The target is a DUF3876 domain-containing protein from Hymenobacter.

Target sequence: MKSKLNQLLTAVAVLTMVLFTSCSSNSGTAQFLGEWQSVDSPERPHMTIQERGDNLTLLEGKKEYPLTYDKDNHKLTVNTGFGAMDIIYLDEKNHLLVSGEGEYTQVAK

Starting nanobody binder, numbered sequentially along the chain: QVQLQESGGGLVQPGGSLRLSCAASGRTSGIYYMSWFRQAPGKEREFVAVALRRGGSTFYADSVQGRFTVSRDDAKNTVYLQMNSLKPEDTAVYYCAILVQRSPNRWKLYWGQGTQVTVSA

Co-folded model of the target and the binder:
């Protein structure tokens, strides 16, 4: 009796893990995460995109900005003092394009 | 799949004006943002202006705000840069860059070959 219960609990745990792993990789935003360096202006402070709870934030220098995910177009939007800017992932290059700034390449980690 | 041709560059005196054009050809469906960058000798390439999708906003680098105007003609797949009150510091190769949305989650950026603008007496 105990071995059948342990087998059932193990099967439920394994099934639960399979379901979680099936759903986790397609959040839509993982490709934006990390540290990014301007291709054209490498001396500019790096741009870091990170998770803060259920949301994404942009850290650049000492400033932190909340990001909005546009899932229909697979892009991020940030509001700065100069208006809204888009952050777009270019999958062929593994670059980000920041409207109004240019391309960023991922810093290796 | 998209070819970009800039034109309209040249030599102009300080205080003068030029109008740049960039025409896209090839597989041009899905053009989204149309923008201008420039690179002066010995300097890094910098953003100049962007015209967001049709009916959208425009944005400018601080150094050109109020002097340059970006516009687009979507029927001709062409972006323009009207440059007024030109200064020697505006001397650069000007590149257009066009962002194309191939599908809701696939984006591709194309760069032109550049057109020279020289501002000097």

All structures and mutation effects here are computed predictions, not measurements.

The binder's Tyr33, in CDR1, hydrogen-bonds to target Asp86 and rests against Asp86 and Ser99. If we swap in Tyr33→Asp, does the binder hold on any differently?

Prediction: Yes, it loses much of its hold, and no reliable pose emerges. Aspartate probably gives up the ring's packing and is too short to find a new partner.

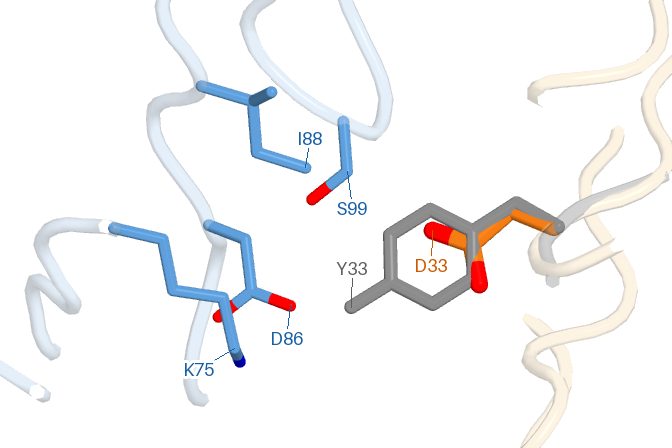
Tyr33→Asp is overlaid on the baseline pose, with the old side chain gray, the new one orange, and target Lys75, Asp86, Ile88 and Ser99 blue. These views use one predicted model apiece and draw its polar contacts as dashes; the description keeps to bonds found in a majority of the models.

Next to Tyr33 and its Asp86 and Ser99 contacts, binder Tyr32 grazes target Lys75. Is Tyr32→Gly with Tyr33→Trp tolerated without loss of affinity?

Prediction: No, much affinity is lost. The binder docks differently, with Trp33 bonding to the backbone of target Asn73 and lying against Asn73, Ile88 and Leu90, while Gly32 skims Asp72 and Asn73. Either the bulkier ring or a looser loop could be responsible.

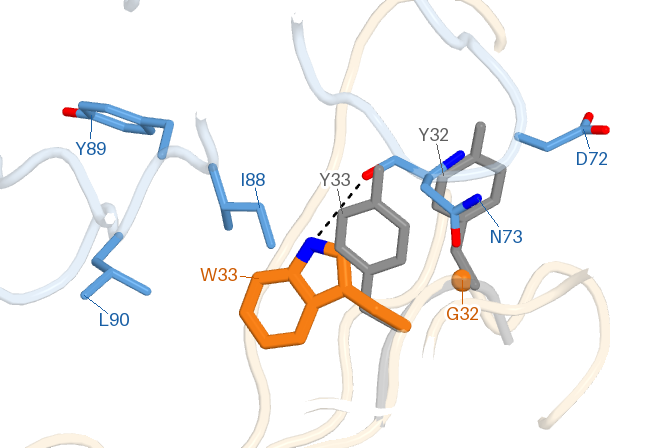
Tyr32→Gly and Tyr33→Trp appear near target Asp72, Asn73, Ile88 and Leu90, with the old binder overlaid on the new pose.

In CDR3, Trp107 hydrogen-bonds to the backbone of target Asn73 and presses against Asn73 and Ile88. What is the expected binding outcome of Trp107→Tyr?

Prediction: Probably greatly diminished binding. The binder has no dependable placement. The smaller ring may supply less packing than this baseline needs around Asn73.

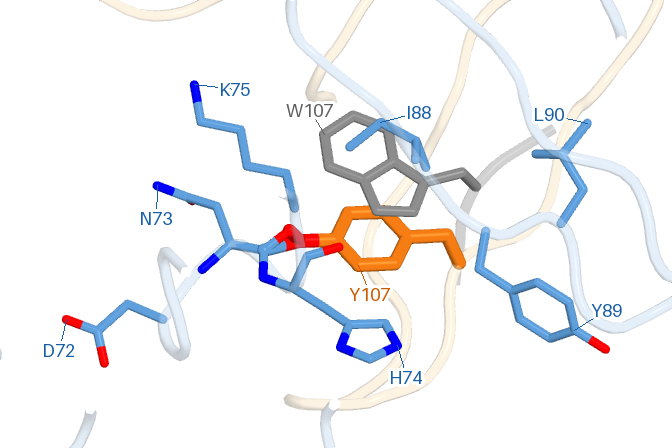
Trp107→Tyr is shown among target residues including Asn73, His74, Ile88 and Leu90.

Binder Tyr32 brushes target Lys75, while Leu109 in CDR3 nestles against target Leu90, Leu97 and Glu103. Any binding penalty from Tyr32→Val with Leu109→Phe?

Prediction: Yes, a large one, and the pose is uncertain. Phenylalanine may fit the target's leucines poorly, though this variant cannot separate the two mutations.

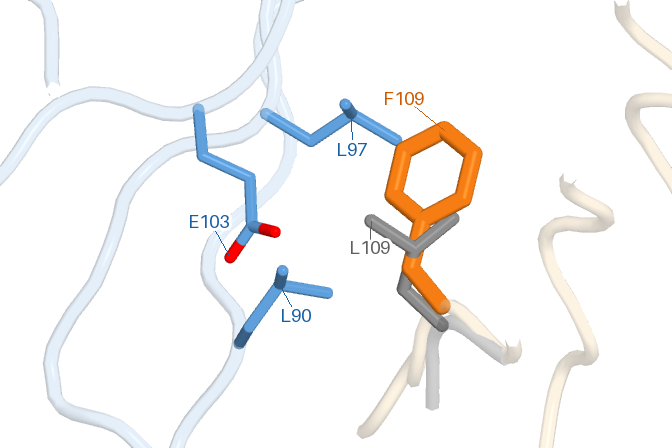
Leu109→Phe is overlaid on the baseline pose beside target Leu90, Leu97 and Glu103.

In CDR3, Pro104 lightly touches target Asp72, Asn73 and His74, and Lys108 forms a salt bridge with target Glu92. Do Pro104→His and Lys108→Val together change the binder's hold?

Prediction: Yes, it weakens sharply, leaving no trustworthy pose. Valine cannot form the salt bridge, and replacing proline may loosen the loop, so either could contribute.

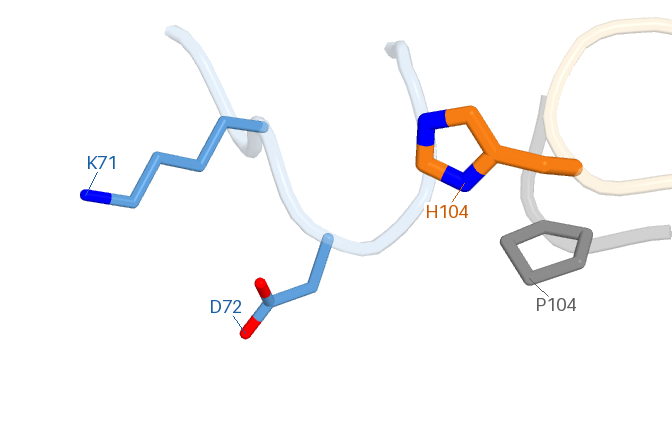
Pro104→His is overlaid on the baseline pose near target Lys71 and Asp72.

The baseline is still the starting design, whose Lys108 lies against target Glu92 and pairs with its charge. Is Lys108→Arg tolerated without loss of affinity?

Prediction: Yes, and affinity even improves. Arg108 keeps the Glu92 contacts and adds a salt bridge to target Asp91, although binder Phe37 loses its packing against target Glu101. Arginine's broad, positively charged tip likely suits two adjacent acids. This variant becomes the baseline.

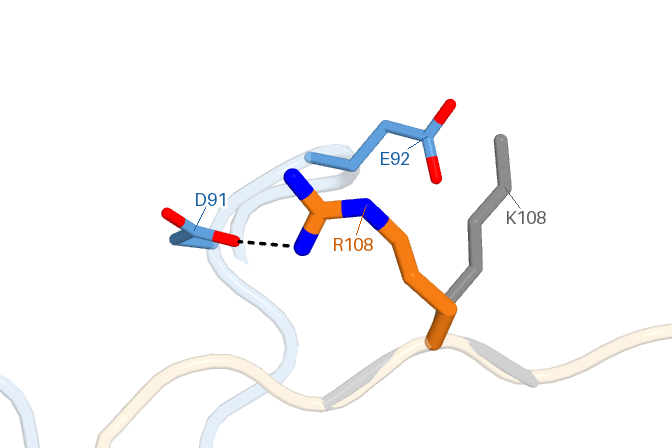
Lys108→Arg is shown with target Asp91 and Glu92.

Leu99, early in the binder's CDR3, sits against target Leu97. What is the expected binding outcome of Leu99→Phe?

Prediction: Probably much weaker binding, with no settled pose. Phenylalanine is also hydrophobic, which suggests that size and shape matter here.

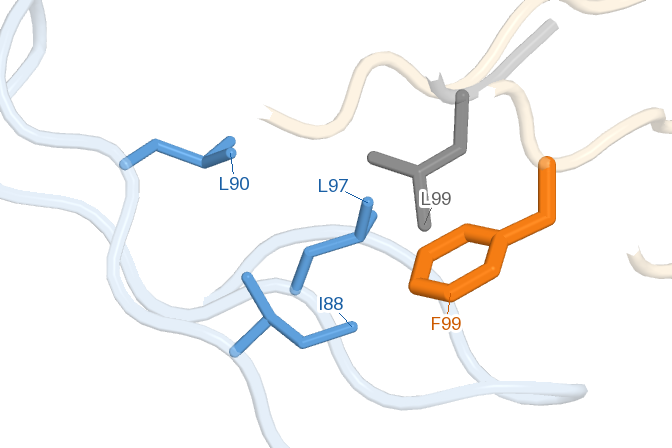
Leu99→Phe is shown with target Ile88, Leu90 and Leu97.

Gln101 in CDR3 hydrogen-bonds to target Asn73. Any binding penalty from Gln101→Thr?

Prediction: Yes, a heavy penalty. Thr101 makes no consistent contact with the target, although binder Tyr33 gains packing against target Ile88. Threonine is probably too short to reach Asn73.

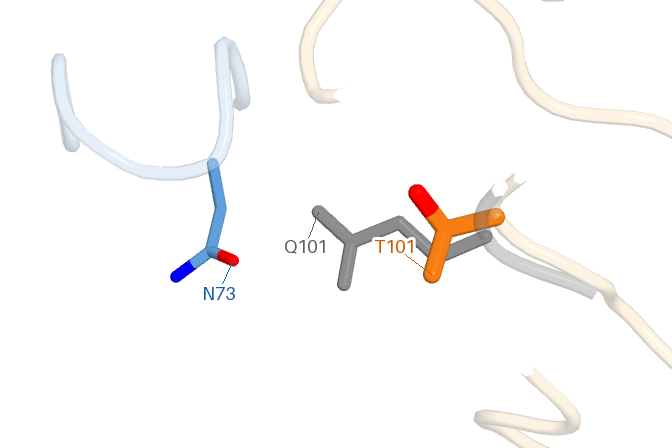
Gln101→Thr is shown beside target Asn73.

Binder Leu109 contacts target Leu90, Leu97 and Glu103. If we swap in Leu109→Asn, does the binder hold on any differently?

Prediction: Yes, its hold is far weaker, and it cannot be placed reliably. Asparagine is close to leucine in size, but its polar amide is likely a poor partner for two oily side chains.

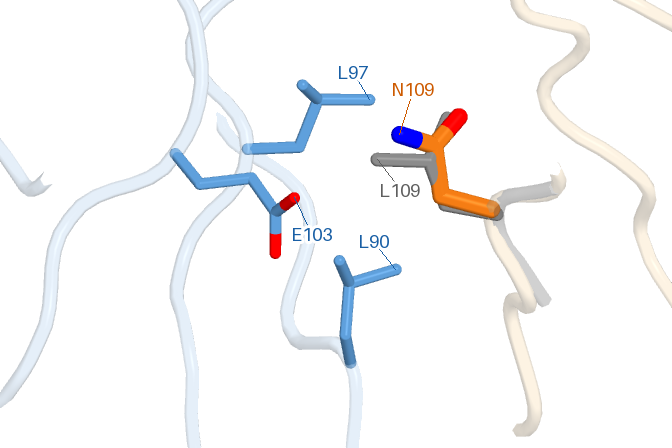
Leu109→Asn is overlaid on the baseline pose beside target Leu90, Leu97 and Glu103.

Binder Leu99 meets the same hydrophobic patch at target Leu97. Is Leu99→Arg tolerated without loss of affinity?

Prediction: No, affinity falls steeply, and no clear pose is found. A long, charged side chain is probably costly to bury here, even on a target with many acidic residues.

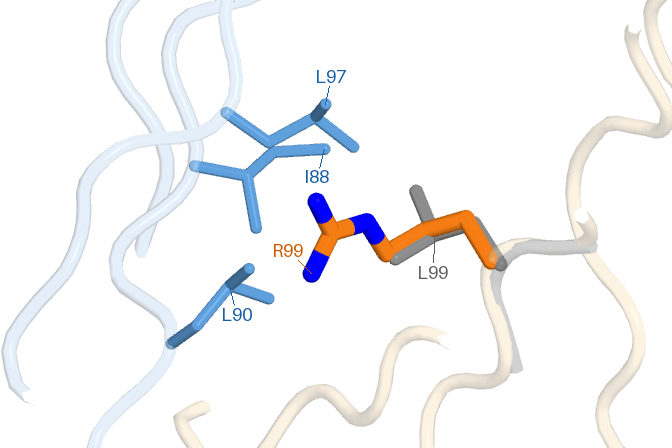
Leu99→Arg is overlaid on the baseline pose near target Ile88, Leu90 and Leu97.

Binder Leu109 still lies against target Leu90, Leu97 and Glu103. What is the expected binding outcome of Leu109→Phe on its own?

Prediction: Probably greatly diminished binding. Phe109 keeps both leucine contacts but loses Glu103, and the pose shifts. Hydrogen bonds from binder Tyr33 to target Asp86 and from binder Glu44 to target Ser41 disappear, as does binder Arg45's packing against target Asp40. The larger ring seems to push the binder out of alignment.

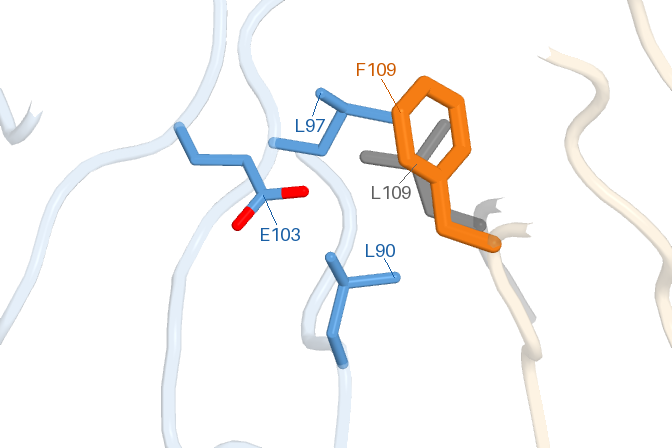
Leu109→Phe is shown with target Leu90, Leu97 and Glu103.

Binder Leu99 touches target Leu97, and binder Arg108 bridges target Asp91 and Glu92. Any binding penalty from Leu99→Asn with Arg108→Asp?

Prediction: Yes, a severe one, with the pose left unresolved. One mutation would put a polar group on the hydrophobic patch and the other an acid beside two acids. Both are plausible causes.

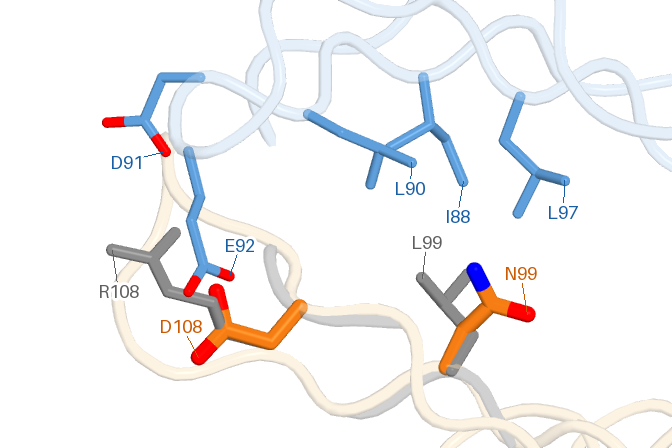
Leu99→Asn and Arg108→Asp are overlaid on the baseline pose near target Ile88, Leu90, Asp91, Glu92 and Leu97.

Phe59 in CDR2 rests on target Gly100. If we swap in Phe59→Leu, does the binder hold on any differently?

Prediction: Not really; it holds about as before, and the baseline keeps Phe59. Leu59 only skims target Ser99 and Gly100, while binder Phe47 gains packing against target Glu101. The ring's contact may be minor, or the new one may offset its loss.

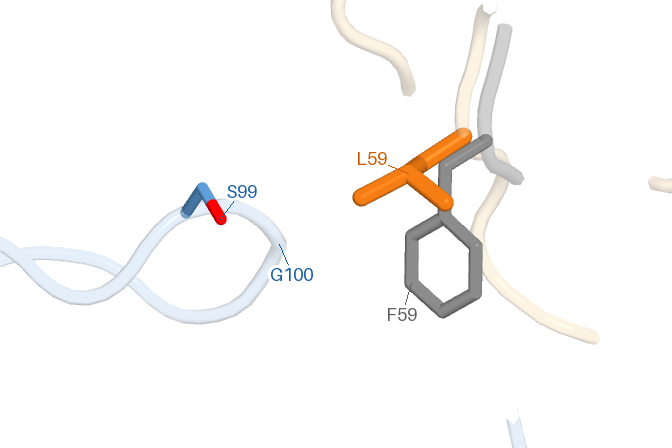
Phe59→Leu is shown with target Ser99 and Gly100.

Binder Tyr32 has a glancing contact with target Lys75, and Asn105 in CDR3 leans on target His74. Is Tyr32→Trp with Asn105→Asp tolerated without loss of affinity?

Prediction: No, the loss is large. With no credible pose, the contacts cannot show whether the added bulk or the new negative charge is responsible.

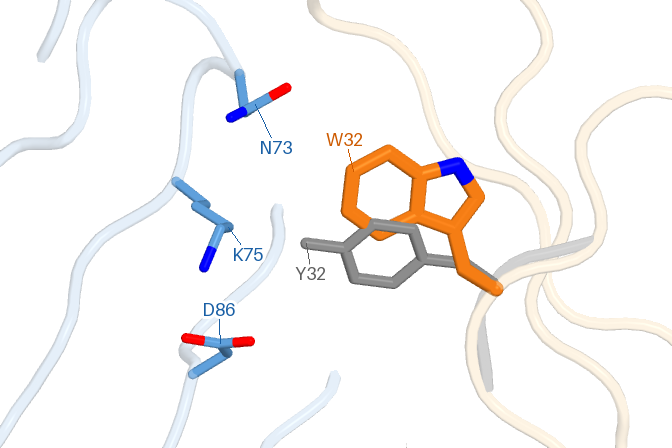
Tyr32→Trp is overlaid on the baseline pose near target Asn73, Lys75 and Asp86.

Binder Gln101 hydrogen-bonds to target Asn73, while binder Trp107 bonds to that residue's backbone and lies against Asn73 and Ile88. What is the expected binding outcome of Gln101→Arg with Trp107→Tyr?

Prediction: Probably improved binding, and both mutations join Arg108 in the baseline. Arg101 bonds to Asn73, packs against it and also hydrogen-bonds to the backbone of target Asp72. Tyr107 keeps the Asn73 backbone bond and the Ile88 contact. Elsewhere, binder Tyr33 gains a hydrogen bond to target Lys75 and packing against Ile88, and binder Phe37 regains target Glu101.

Trp107→Tyr fares badly in the starting design, so its effect appears to depend on its neighbours. Arg101 may take over the Asn73 packing that tyrosine gives up, but Arg108 is now present too, and neither new mutation can be credited alone.

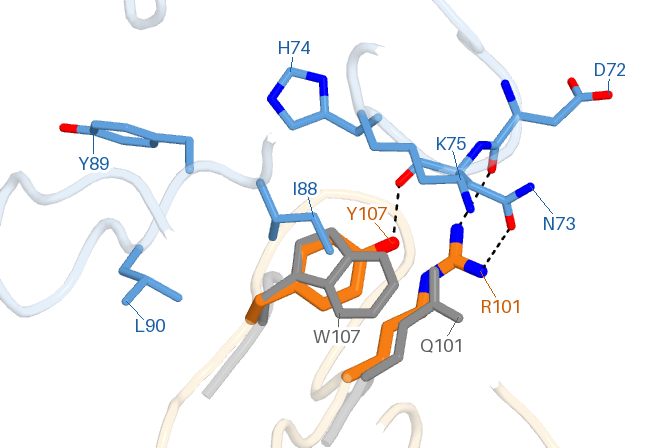
Gln101→Arg and Trp107→Tyr are shown among target residues including Asp72, Asn73, Lys75 and Ile88.

Binder Tyr33 now hydrogen-bonds to target Lys75 and Asp86 and packs against Asp86, Ile88 and Ser99, while binder Pro104 grazes target Asn73 and His74. Any binding penalty from Tyr33→Glu with Pro104→Ser?

Prediction: Yes, a penalty. Glu33 hydrogen-bonds to Ser99 but brings its negative charge close to Asp86. Ser104 only brushes target Asp72, Asn73 and His74, and binder Phe47 loses its packing against target Glu101. Charge repulsion or a more flexible CDR3 could contribute.

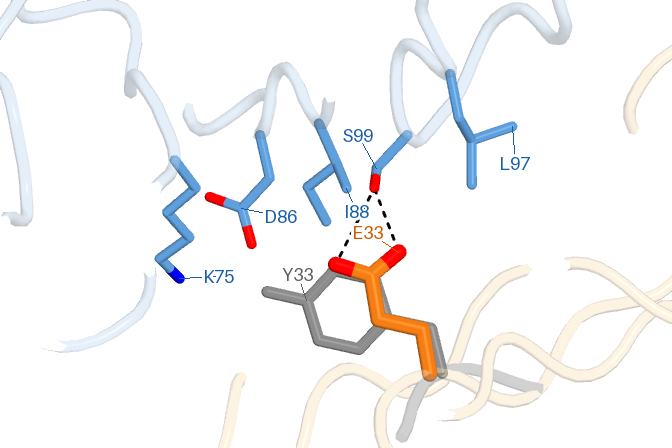
Tyr33→Glu, from the paired variant, is shown with target Lys75, Asp86, Ile88, Leu97 and Ser99.

The baseline keeps Tyr33, in contact with target Lys75, Asp86, Ile88 and Ser99. If we swap in Tyr33→Glu alone, does the binder hold on any differently?

Prediction: Not really; the hold is about the same, and the baseline stays. Glu33 again sits near Asp86 and bonds to Ser99, which may help offset the lost ring. This points to Pro104→Ser as the cost in the previous pair, at least alongside Glu33. Glutamate's longer reach may explain why it fares better than aspartate, though the two are tried on different baselines.

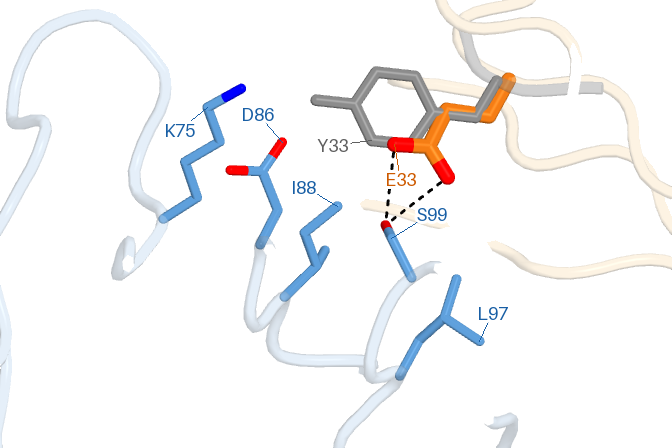
Tyr33→Glu is shown with target Lys75, Asp86, Ile88, Leu97 and Ser99.

The best design overall carries Gln101→Arg, Trp107→Tyr and Lys108→Arg. It is predicted to bind far better than the starting design, and its interface is modelled with confidence.

Its sequence is: QVQLQESGGGLVQPGGSLRLSCAASGRTSGIYYMSWFRQAPGKEREFVAVALRRGGSTFYADSVQGRFTVSRDDAKNTVYLQMNSLKPEDTAVYYCAILVRRSPNRYRLYWGQGTQVTVSA

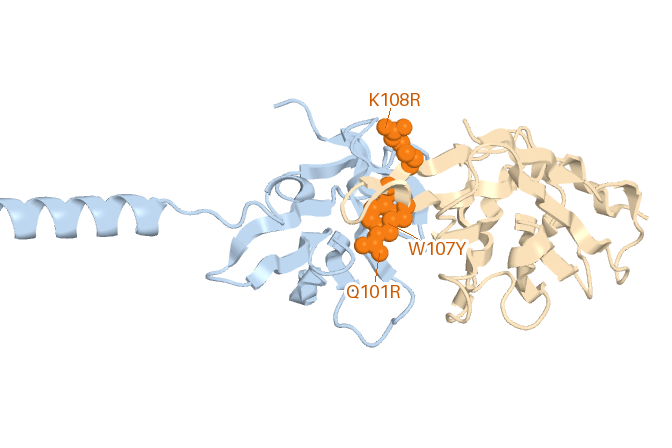
The whole complex shows the target in pale blue and the binder in pale orange, with Gln101→Arg, Trp107→Tyr and Lys108→Arg as orange spheres.

What does this target want from a binder?

The predictions favor a CDR3 with a closely fitted hydrophobic centre and long, positively charged side chains around it. Leucines at binder positions 99 and 109 suit the patch formed by target Ile88, Leu90 and Leu97. Arginine at 108 pairs with target Asp91 and Glu92, and arginine at 101, together with tyrosine at 107, engages the target's Asp72–Asn73 loop.

The binder's framework also contributes modelled contacts, though no variant tests them. Phe37 and Phe47 cover target Gly100 to Gly102, Glu44 and Arg45 meet the target's Asp40–Ser41 loop, and Trp111 bonds to target Glu103. There is some freedom at binder position 59, where leucine does about as well as phenylalanine, and at 33, where glutamate roughly matches tyrosine in the best design.

The predictions argue against aromatic or polar replacements for either leucine, and against a short side chain such as threonine at 101. They also disfavor aspartate at 33 and tyrosine at 107 when either is introduced alone into the starting design. Tyr32, Pro104, Asn105 and the positive charge at 108 are safest kept, although that evidence comes from paired mutations.